The surface this antibody Fv covers on its target, a DsrE family protein, is made of the N-terminal segment and neighbouring strands and loops, where hydrophobic side chains lie among charged ones. All structures and outcomes described here are computed predictions, untested by experiment.

Target sequence: MVFAVRHTDVMLKLLGTPHQSDLVTSALRLAQALLDEGAAVQVWACGDATALTCAAFGDSKPVNVAERTVDHPSTGTVIRELLTAYPDRLDWYVCRFCCAERGRSEQISEVVKRPPSQFWQHVRATDKVVAMGVC

Starting binder: VH: QVQLVQSGAEVKKPGASVKVSCKAFGYTFTYSGIHWVRQAPGQGLEWVGWIDAYSGDTNYAQKFQGRVTMTRDTSISTAYMELSRLRSDDTAVYYCARDLGGFLALEIWGQGTMVTVSS VL: DIQMTQSPSSVSASVGDRVTIACRASESIDDDANWYQQRPGKAPQLLIYAADSLYSGVPSRFSGSGSGTDFTLTINSLQPEDFATYYCQQAYVLPFTFGGGTKLEIK

The predicted pose of the binder on its target:
Amino acid sequence: MVFAVRHTDVMLKLLGTPHQSDLVTSALRLAQALLDEGAAVQVWACGDATALTCAAFGDSKPVNVAERTVDHPSTGTVIRELLTAYPDRLDWYVCRFCCAERGRSEQISEVVKRPPSQFWQHVRATDKVVAMGVC
Amino acid sequence: QVQLVQSGAEVKKPGASVKVSCKAFGYTFTYSGIHWVRQAPGQGLEWVGWIDAYSGDTNYAQKFQGRVTMTRDTSISTAYMELSRLRSDDTAVYYCARDLGGFLALEIWGQGTMVTVSS
Amino acid sequence: DIQMTQSPSSVSASVGDRVTIACRASESIDDDANWYQQRPGKAPQLLIYAADSLYSGVPSRFSGSGSGTDFTLTINSLQPEDFATYYCQQAYVLPFTFGGGTKLEIK
């Protein structure tokens, strides 16, 4: 099975729970910092990180122990805003198998579902891989 | 404004080669892949292949393997498709199109280049 | 290769009608179906990607639905400018393949 994957400077490989606010905050801040430097970035979300962009979680808010208000944007909304702001330099991929396995097949329209067999081609298409995960 | 502009129509004899150009405007050329799609007169659409504008990596449909070469020149933001050993059934309009990032939808299309192969 | 079977091959409808065009993939393509409009003498234009996502600038009377093997394009309240040929396309694996097209004629 052959795929086309556009080039990126950095892949952020995310593995972790959506309830880990430090992981989510760090990943989004790193993505923003890379984009501010002009890098092309792809994200590959695997495991429980596929919940970050699940359409059923569209009302969910990032965990913020210092502030819990109705007006906090959900993590999915923040990711959608990043993708809208950087359409030429940011791709967000979610593992199709992990989505199906966890009942998260309904993803926001701004992200791309990919089979895990394609992961090697994504690695070949990027200059650097930074893996970020829980524990 | 994002656009793709293709070279003009070509008339060729069987056995010849044709090289079609596709120049990109209004975006960073290396951030998107370029696909080539053809349409024979009165017929549907047929995918020919793809090139990654950054790396120059290619993928061709099996029926064109060995006859098509896709290249690009990043200094002038231009992609090329060359088709060799032309046959009358290669008569078609050839389009270039950039993909919509990771979705691989064909977002922006060139105006098309008519290639006519006749004796 | 994945075959895309499109139906009907042509349809005649009046302004204001609702038109539905179907596309079937020979194997599951999840939601990796795209729809294009091609006016006579023009290049195709993207309408819908990822089965149901409306491309920027496309009128909201266009919508897509489906997953797996069965997909539809719907045009609500047909307008005179909508007469064209419509193509579905799978973007699940290379080579990309297109449906045979549906010619929409407005009476």
């Amino acid at each position: 099975m052959v795929f086309a994957v556009r080039h990126t400077d950095v892949m952020l490989k995310l593995l972790g729970t959506p309830h880990q606010s430090d992981l989510v905050t760090s990943a989004l801040r790193l993505a923003q910092a890379l984009l501010d430097e002009g890098a092309a970035v792809q994200v590959w979300a695997c495991g429980d990180a596929t919940a970050l962009t699940c359409a059923a979680f569209g009302d969910s808010k990032p965990v913020n122990v210092a502030e819990r208000t109705v007006d906090h944007p959900s993590t999915g909304t923040v990711i959608r805003e990043l993708l809208t702001a950087y359409p030429d330099r940011l791709d967000w991929y979610v593992c199709r198998f992990c989505c199906a396995e966890r009942g998260r097949s309904e993803q926001i329209s701004e992200v791309v579902k990919r089979p895990p067999s394609q992961f090697w081609q994504h690695v070949r298409a990027t200059d650097k891989v930074v893996a970020m995960g829980v524990c | 404004q994002v656009q793709l502009v293709q070279s003009g129509a070509e008339v060729k004899k069987p056995g010849a080669s044709v090289k079609v150009s596709c120049k990109a405007f209004g975006y960073t050329f290396t951030y998107s892949g370029i696909h080539w799609v053809r349409q024979a007169p009165g017929q549907g659409l047929e995918w020919v292949g793809w090139i990654d504008a950054y790396s120059g990596d290619t993928n061709y449909a099996q029926k064109f393997q060995g006859r098509v070469t896709m290249t690009r020149d990043t200094s002038i933001s231009t992609a090329y498709m060359e088709l060799s050993r032309l046959r009358s059934d290669d008569t078609a309009v050839y389009y270039c199109a950039r993909d919509l990032g990771g979705f691989l939808a064909l977002e922006i299309w060139g105006q098309g280049t008519m290639v006519t192969v006749s004796s | 290769d994945i075959q895309m079977t499109q139906s009907p091959s042509s349809v005649s409808a009046s302004v204001g009608d609702r038109v539905t065009i179907a596309c079937r993939a020979s194997e599951s393509i999840d939601d990796d179906a795209n729809w294009y409009q091609q006016r006579p003498g023009k290049a195709p234009q993207l309408l819908i990607y990822a089965a149901d996502s409306l491309y920027s600038g496309v009128p909201s009377r266009f919508s897509g639905s489906g997953s797996g093997t069965d997909f539809t394009l719907t045009i609500n309240s047909l307008q005179p400018e909508d007469f064209a040929t419509y193509y579905c396309q799978q973007a699940y694996v290379l080579p990309f393949t297109f449906g045979g097209g549906t010619k929409l004629e407005i009476k």

Binder residues carry H: or L: for the heavy or light chain, and target residues have no prefix. Numbering runs sequentially along each chain instead of following an antibody scheme. Each candidate is built on and compared with the baseline, the best design so far.

The first candidate makes two CDR-H3 swaps, H:p.Arg98Leu and H:p.Phe103Thr. The arginine forms a salt bridge with Asp88, and the phenylalanine lies along Ser109 to Val112. The modelled interface deteriorates. H:Leu98 finds no lasting partner, H:Thr103 reaches only Val112, and the binder shifts, bringing CDR-H1 residues H:Tyr27 and H:Thr28 against Asp88. Losing either the charge or the ring could be responsible.

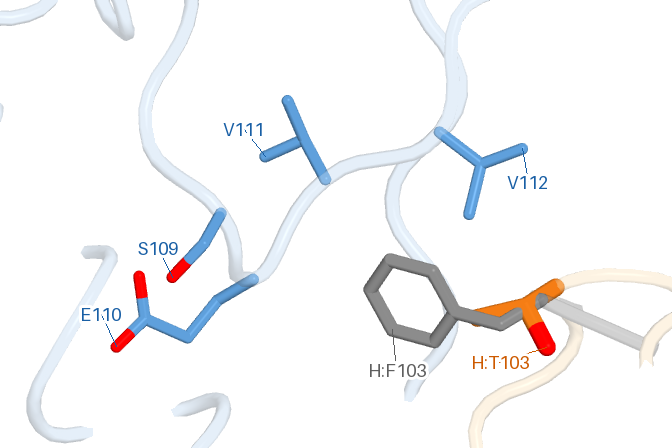
H:p.Phe103Thr beside Ser109 to Val112, with the old side chain gray, the new one orange and target residues blue. Only one of the repeated predictions is pictured each time, with dashes for its possible hydrogen bonds; the text goes by what most predictions agree on, which may be fewer bonds.

Next come H:p.Gly102Tyr, H:p.Leu104Val and L:p.Asp30Tyr. In CDR-H3, the glycine backbone hydrogen-bonds to Asp91 and Arg114 and the leucine touches Ala4, while the CDR-L1 aspartate pairs with Arg96 and Lys113. This candidate ranks far worse and cannot be placed reliably on the target. Crowding by the new rings or the loss of charge may contribute.

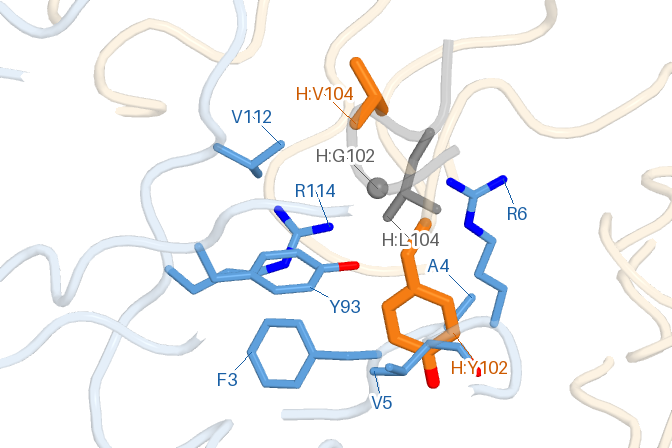
H:p.Gly102Tyr and H:p.Leu104Val overlaid on the baseline pose, near Ala4, Tyr93, Val112 and Arg114.

H:p.Gly102Phe replaces the same glycine, alongside L:p.Asp31Glu, which lengthens an acid paired with Lys113. Predicted binding is much weaker, again without a dependable pose. A plausible reading is that an aromatic ring is too large for heavy position 102, though neither candidate tests that alone.

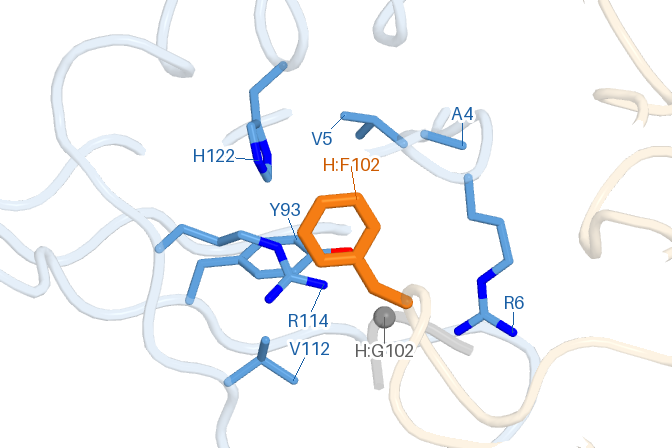
H:p.Gly102Phe with Arg6, Tyr93, Val112 and Arg114.

H:p.Tyr54Asn changes a CDR-H2 ring resting on His7, and L:p.Asp30Glu extends the acid that meets Arg96 and Lys113. The pair comes out far behind in the prediction. Its placement is too uncertain for contacts to explain why, and the starting design remains the baseline.

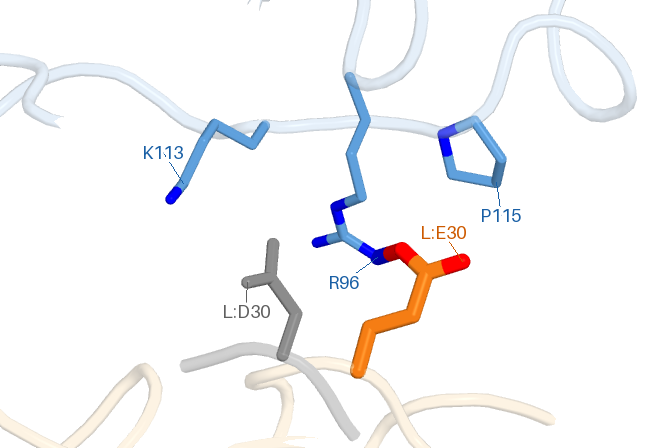
L:p.Asp30Glu with Arg96, Lys113 and Pro115.

Another candidate combines H:p.Tyr54Lys, H:p.Gly102Pro and L:p.Asp31Glu, revisiting the ring on His7, the glycine bonded to Asp91 and Arg114, and the acid paired with Lys113. The modelled interface improves, and all three swaps enter the baseline. H:Pro102 nestles against Asp91, Tyr93 and Val112 while keeping the backbone bond to Arg114. H:Lys54 stays on His7 and adds a salt bridge to Asp9, and L:Glu31 reaches both Arg96 and Lys113. Nearby, L:Asp30 lets go of Lys113, L:Asp32 gains Arg114, and H:Asp52 bonds to the His7 backbone. Compact proline may fill a space too tight for aromatics and stiffen the loop, but the credit belongs to the combination.

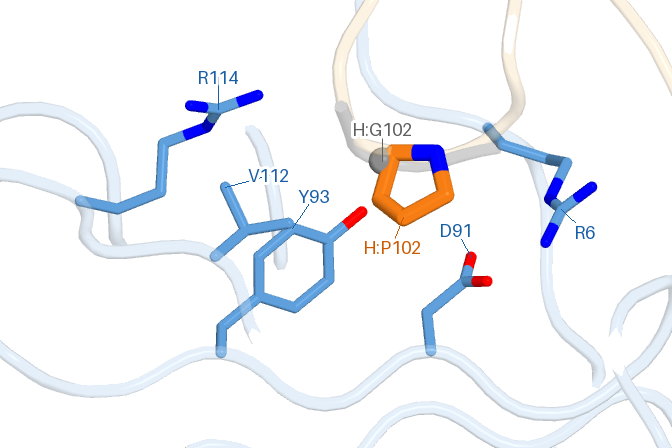
H:p.Gly102Pro among Arg6, Asp91, Tyr93, Val112 and Arg114.

The following swaps are H:p.Trp50Arg, H:p.Asp52Gly and L:p.Val93Gln. In CDR-H2, the tryptophan covers Ala4 and the aspartate holds the His7 backbone; the CDR-L3 valine touches Met1 and Phe3. The result ranks much worse. H:Arg50 only grazes Ala4 and H:Gly52 disengages, whereas L:Gln93 keeps both of the valine's partners. That points toward the heavy-chain swaps, since a charged side chain is a poor substitute for an indole beside a methyl group, and glycine has no side chain to bond with.

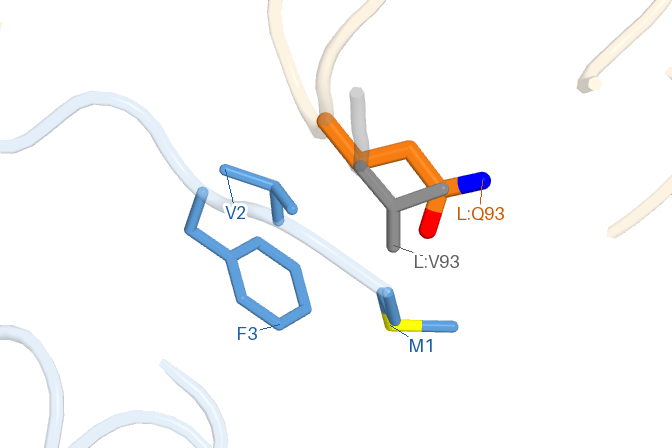
L:p.Val93Gln beside Met1, Val2 and Phe3.

H:p.Phe103Ser, H:p.Leu104Ile and L:p.Leu94Asn alter three hydrophobic residues. The phenylalanine spans Glu110 to Val112, H:Leu104 meets Ala4, and L:Leu94 in CDR-L3 lies across Val2 to Ala4, bonding backbone to backbone with Val2. The modelled interface deteriorates sharply. H:Ile104 still meets Ala4, but H:Ser103 hardly reaches Val112, and L:Asn94 offers only a hydrogen bond to the Val2 backbone. Lost hydrophobic packing is the likely cost.

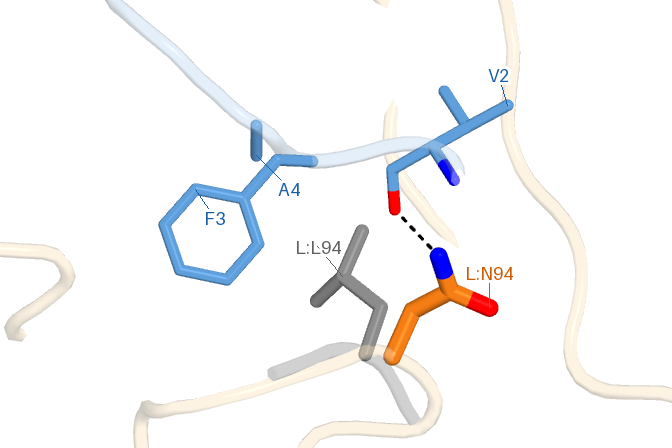
L:p.Leu94Asn beside Val2, Phe3 and Ala4.

Now consider H:p.Gly101Asn, H:p.Leu104Asn and L:p.Ser53Lys. The CDR-H3 glycine brushes Arg6, the leucine sits on Ala4, and the CDR-L2 serine has no regular partner. This candidate comes out ahead in the prediction and becomes the baseline. H:Asn101 leans on Arg6, H:Asn104 hydrogen-bonds to Arg114 and the Ala4 backbone, and L:Lys53 reaches Ser109, although the bridge from H:Lys54 to Asp9 disappears. An amide can both donate and accept hydrogen bonds, which may suit heavy position 104, but no swap is isolated here.

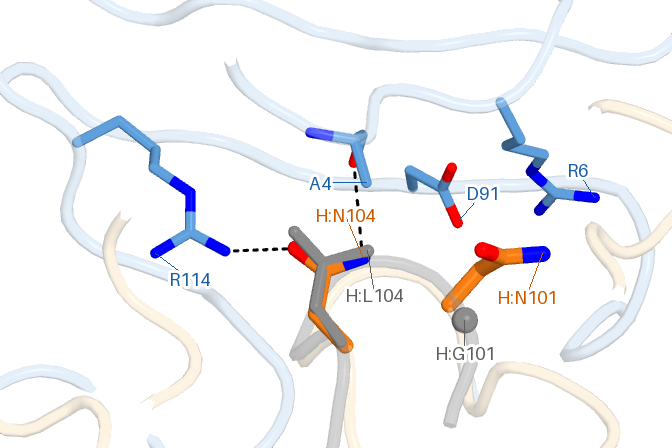
H:p.Leu104Asn and H:p.Gly101Asn with Ala4, Arg6, Asp91 and Arg114.

H:p.Tyr31Phe and L:p.Phe96Trp each exchange one aromatic for another. The CDR-H1 tyrosine rests against Asp88 and Arg89, its backbone bonded to Arg6, and the CDR-L3 phenylalanine just skims Ala4. Predicted binding is stronger, so both swaps are carried forward. H:Phe31 keeps Arg6 and Arg89 but trades Asp88 for Ala40, and L:Trp96 settles onto Ala4. Dropping the hydroxyl may favor a less polar neighbour, while the larger indole may close a gap.

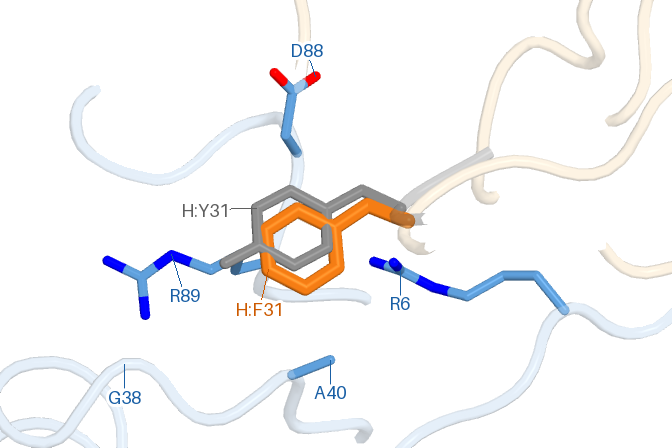
H:p.Tyr31Phe among Arg6, Gly38, Ala40, Asp88 and Arg89.

H:p.Asp52Ser shortens a residue that lies against Arg6 and His7 and bonds to the latter's backbone. It comes with H:p.Arg98Lys, at an arginine now only marginally touching Asp88. The candidate ranks worse. H:Ser52 scarcely meets His7, H:Lys98 makes no stable contact, and H:Asn104 loses its hydrogen bonds, even as H:Lys54 regains Asp9. Serine may be too short to do the aspartate's job.

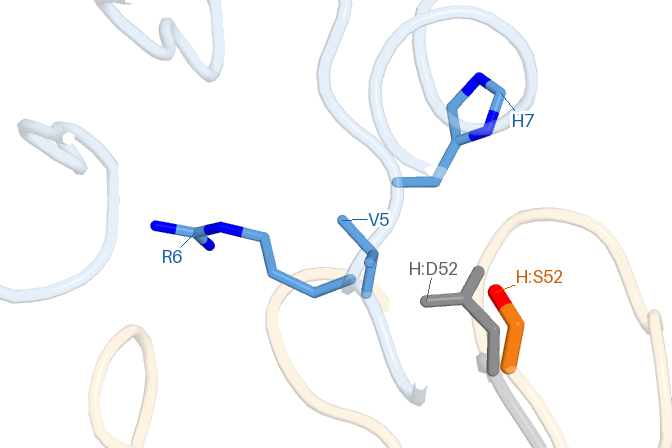
H:p.Asp52Ser beside Val5, Arg6 and His7.

H:p.Asp52Ala, L:p.Leu94Phe and L:p.Trp96Pro replace that same aspartate, the leucine across Val2 to Ala4, and the tryptophan on Ala4. Together they fall far behind in the prediction. L:Phe94 preserves the leucine's contacts, but H:Ala52 loses hold of the target, L:Pro96 touches Phe3 instead of Ala4, and H:Phe31 gives up its bond to Arg6. As with glycine and serine, the missing aspartate is a suspect, though the proline could also matter.

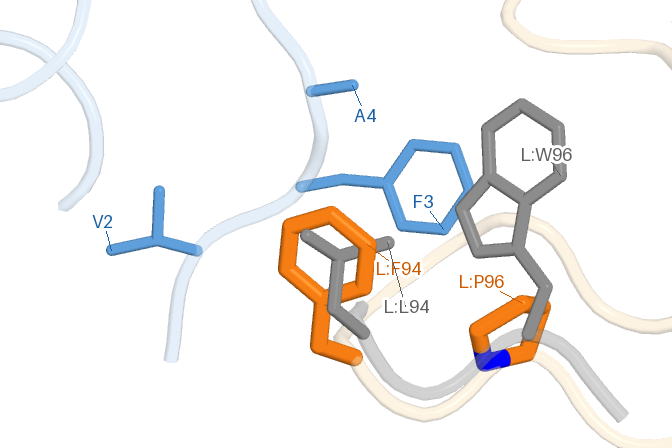
L:p.Leu94Phe and L:p.Trp96Pro with Val2, Phe3 and Ala4.

In the light chain, L:p.Asp30Gln neutralizes an acid paired with Arg96, and L:p.Leu94Val shortens the leucine across Val2 to Ala4. Predicted binding is weaker. L:Gln30 holds Arg96 by a hydrogen bond in place of the salt bridge, and L:Val94 touches only Val2, without the backbone bond. Reduced charge attraction and shorter reach are both reasonable explanations.

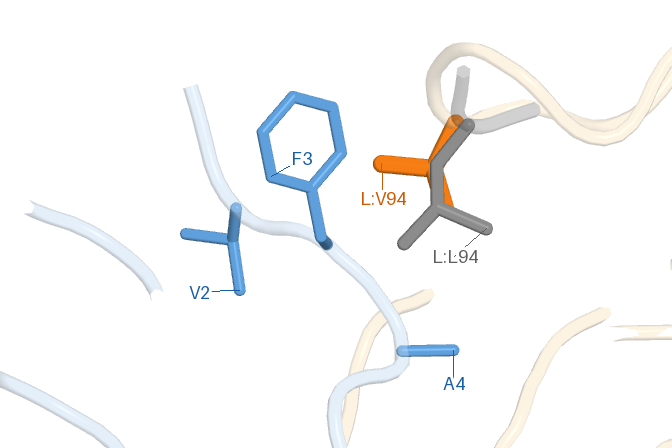
L:p.Leu94Val beside Val2, Phe3 and Ala4.

Take next H:p.Phe31Asn, H:p.Lys54Asp and L:p.Lys53Ser. The phenylalanine ring contacts Ala40 and Arg89, H:Lys54 lies on His7, and L:Lys53 touches Ser109 and bonds to its backbone. Here the modelled interface deteriorates. H:Asn31 retains the backbone bond to Arg6 but turns to Asp88, L:Ser53 releases Ser109, and H:Asn104 loses Arg114. H:Asp54 adds a hydrogen bond to His7, apparently too little to compensate.

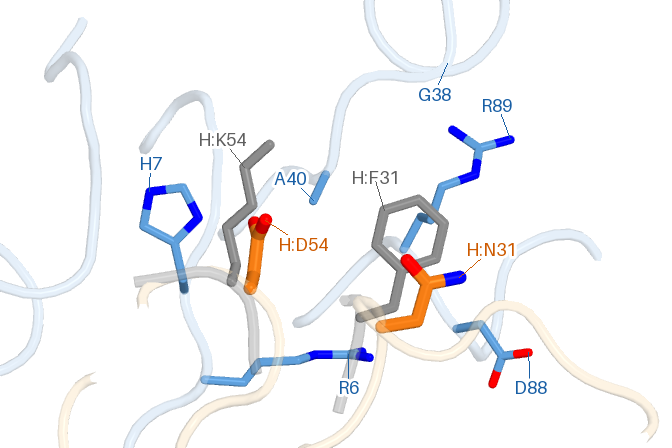
H:p.Phe31Asn and H:p.Lys54Asp with Arg6, His7, Ala40, Asp88 and Arg89.

H:p.His35Trp in CDR-H1 and H:p.Asp99Pro in CDR-H3 change residues that each make only glancing contact with Ala4. This candidate ranks far worse. Neither replacement engages the target, and H:Phe103 loses Glu110, H:Asn104 loses Arg114 and L:Leu94 loses Ala4. The original residues probably help position the surrounding loops, which a bulky indole or a constrained backbone could disturb.

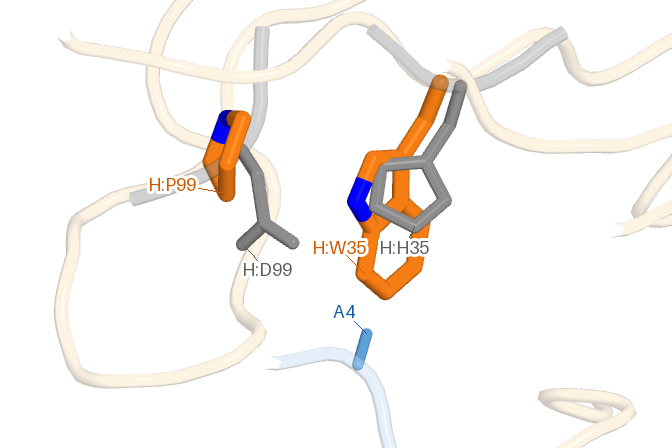
H:p.His35Trp and H:p.Asp99Pro near Ala4.

The best design overall is therefore the baseline carrying H:p.Tyr31Phe, H:p.Tyr54Lys, H:p.Gly101Asn, H:p.Gly102Pro, H:p.Leu104Asn, L:p.Asp31Glu, L:p.Ser53Lys and L:p.Phe96Trp. It ranks far better than the start, and its interface is predicted with confidence.

Final binder: VH: QVQLVQSGAEVKKPGASVKVSCKAFGYTFTFSGIHWVRQAPGQGLEWVGWIDAKSGDTNYAQKFQGRVTMTRDTSISTAYMELSRLRSDDTAVYYCARDLNPFNALEIWGQGTMVTVSS VL: DIQMTQSPSSVSASVGDRVTIACRASESIDEDANWYQQRPGKAPQLLIYAADKLYSGVPSRFSGSGSGTDFTLTINSLQPEDFATYYCQQAYVLPWTFGGGTKLEIK

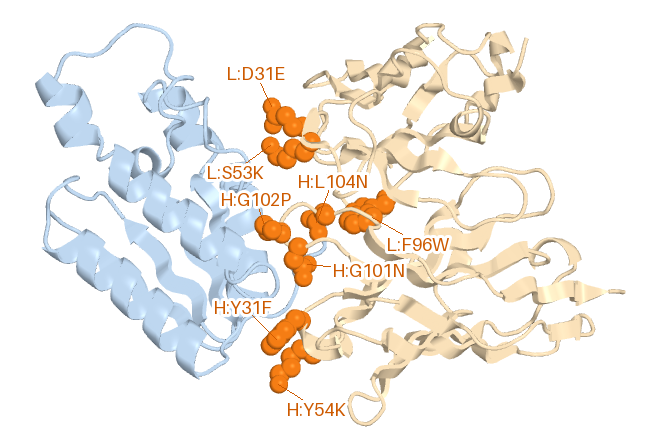
The whole final complex, with the target pale blue, the binder pale orange and side chains that differ from the start as orange spheres.

Because the swaps come in groups, preferences at single positions remain inferences. Along Met1 to Ala4, the predictions favor hydrophobic cover from L:Val93, L:Leu94, L:Trp96 and H:Trp50. Further on, they favor H:Asp52 bonded to the His7 backbone, H:Lys54 beside it, and the H:Phe31 ring against Ala40 and Arg89. In CDR-H3, the preferred pattern is compact H:Pro102 by Tyr93, aromatic H:Phe103 along Glu110 to Val112, and the amides H:Asn101 and H:Asn104 facing Arg6 and Arg114. The acids L:Asp30, L:Glu31 and L:Asp32 complement Arg96 and Arg114, while L:Lys53 supplies the length to reach Ser109.

The predictions disfavor combinations that put aromatics at heavy position 102, shrink H:Phe103 or L:Leu94, or replace H:Asp52 or L:Asp30. They also argue against drastic swaps at H:His35 and H:Asp99, which touch little themselves but appear to support the residues that carry the interface.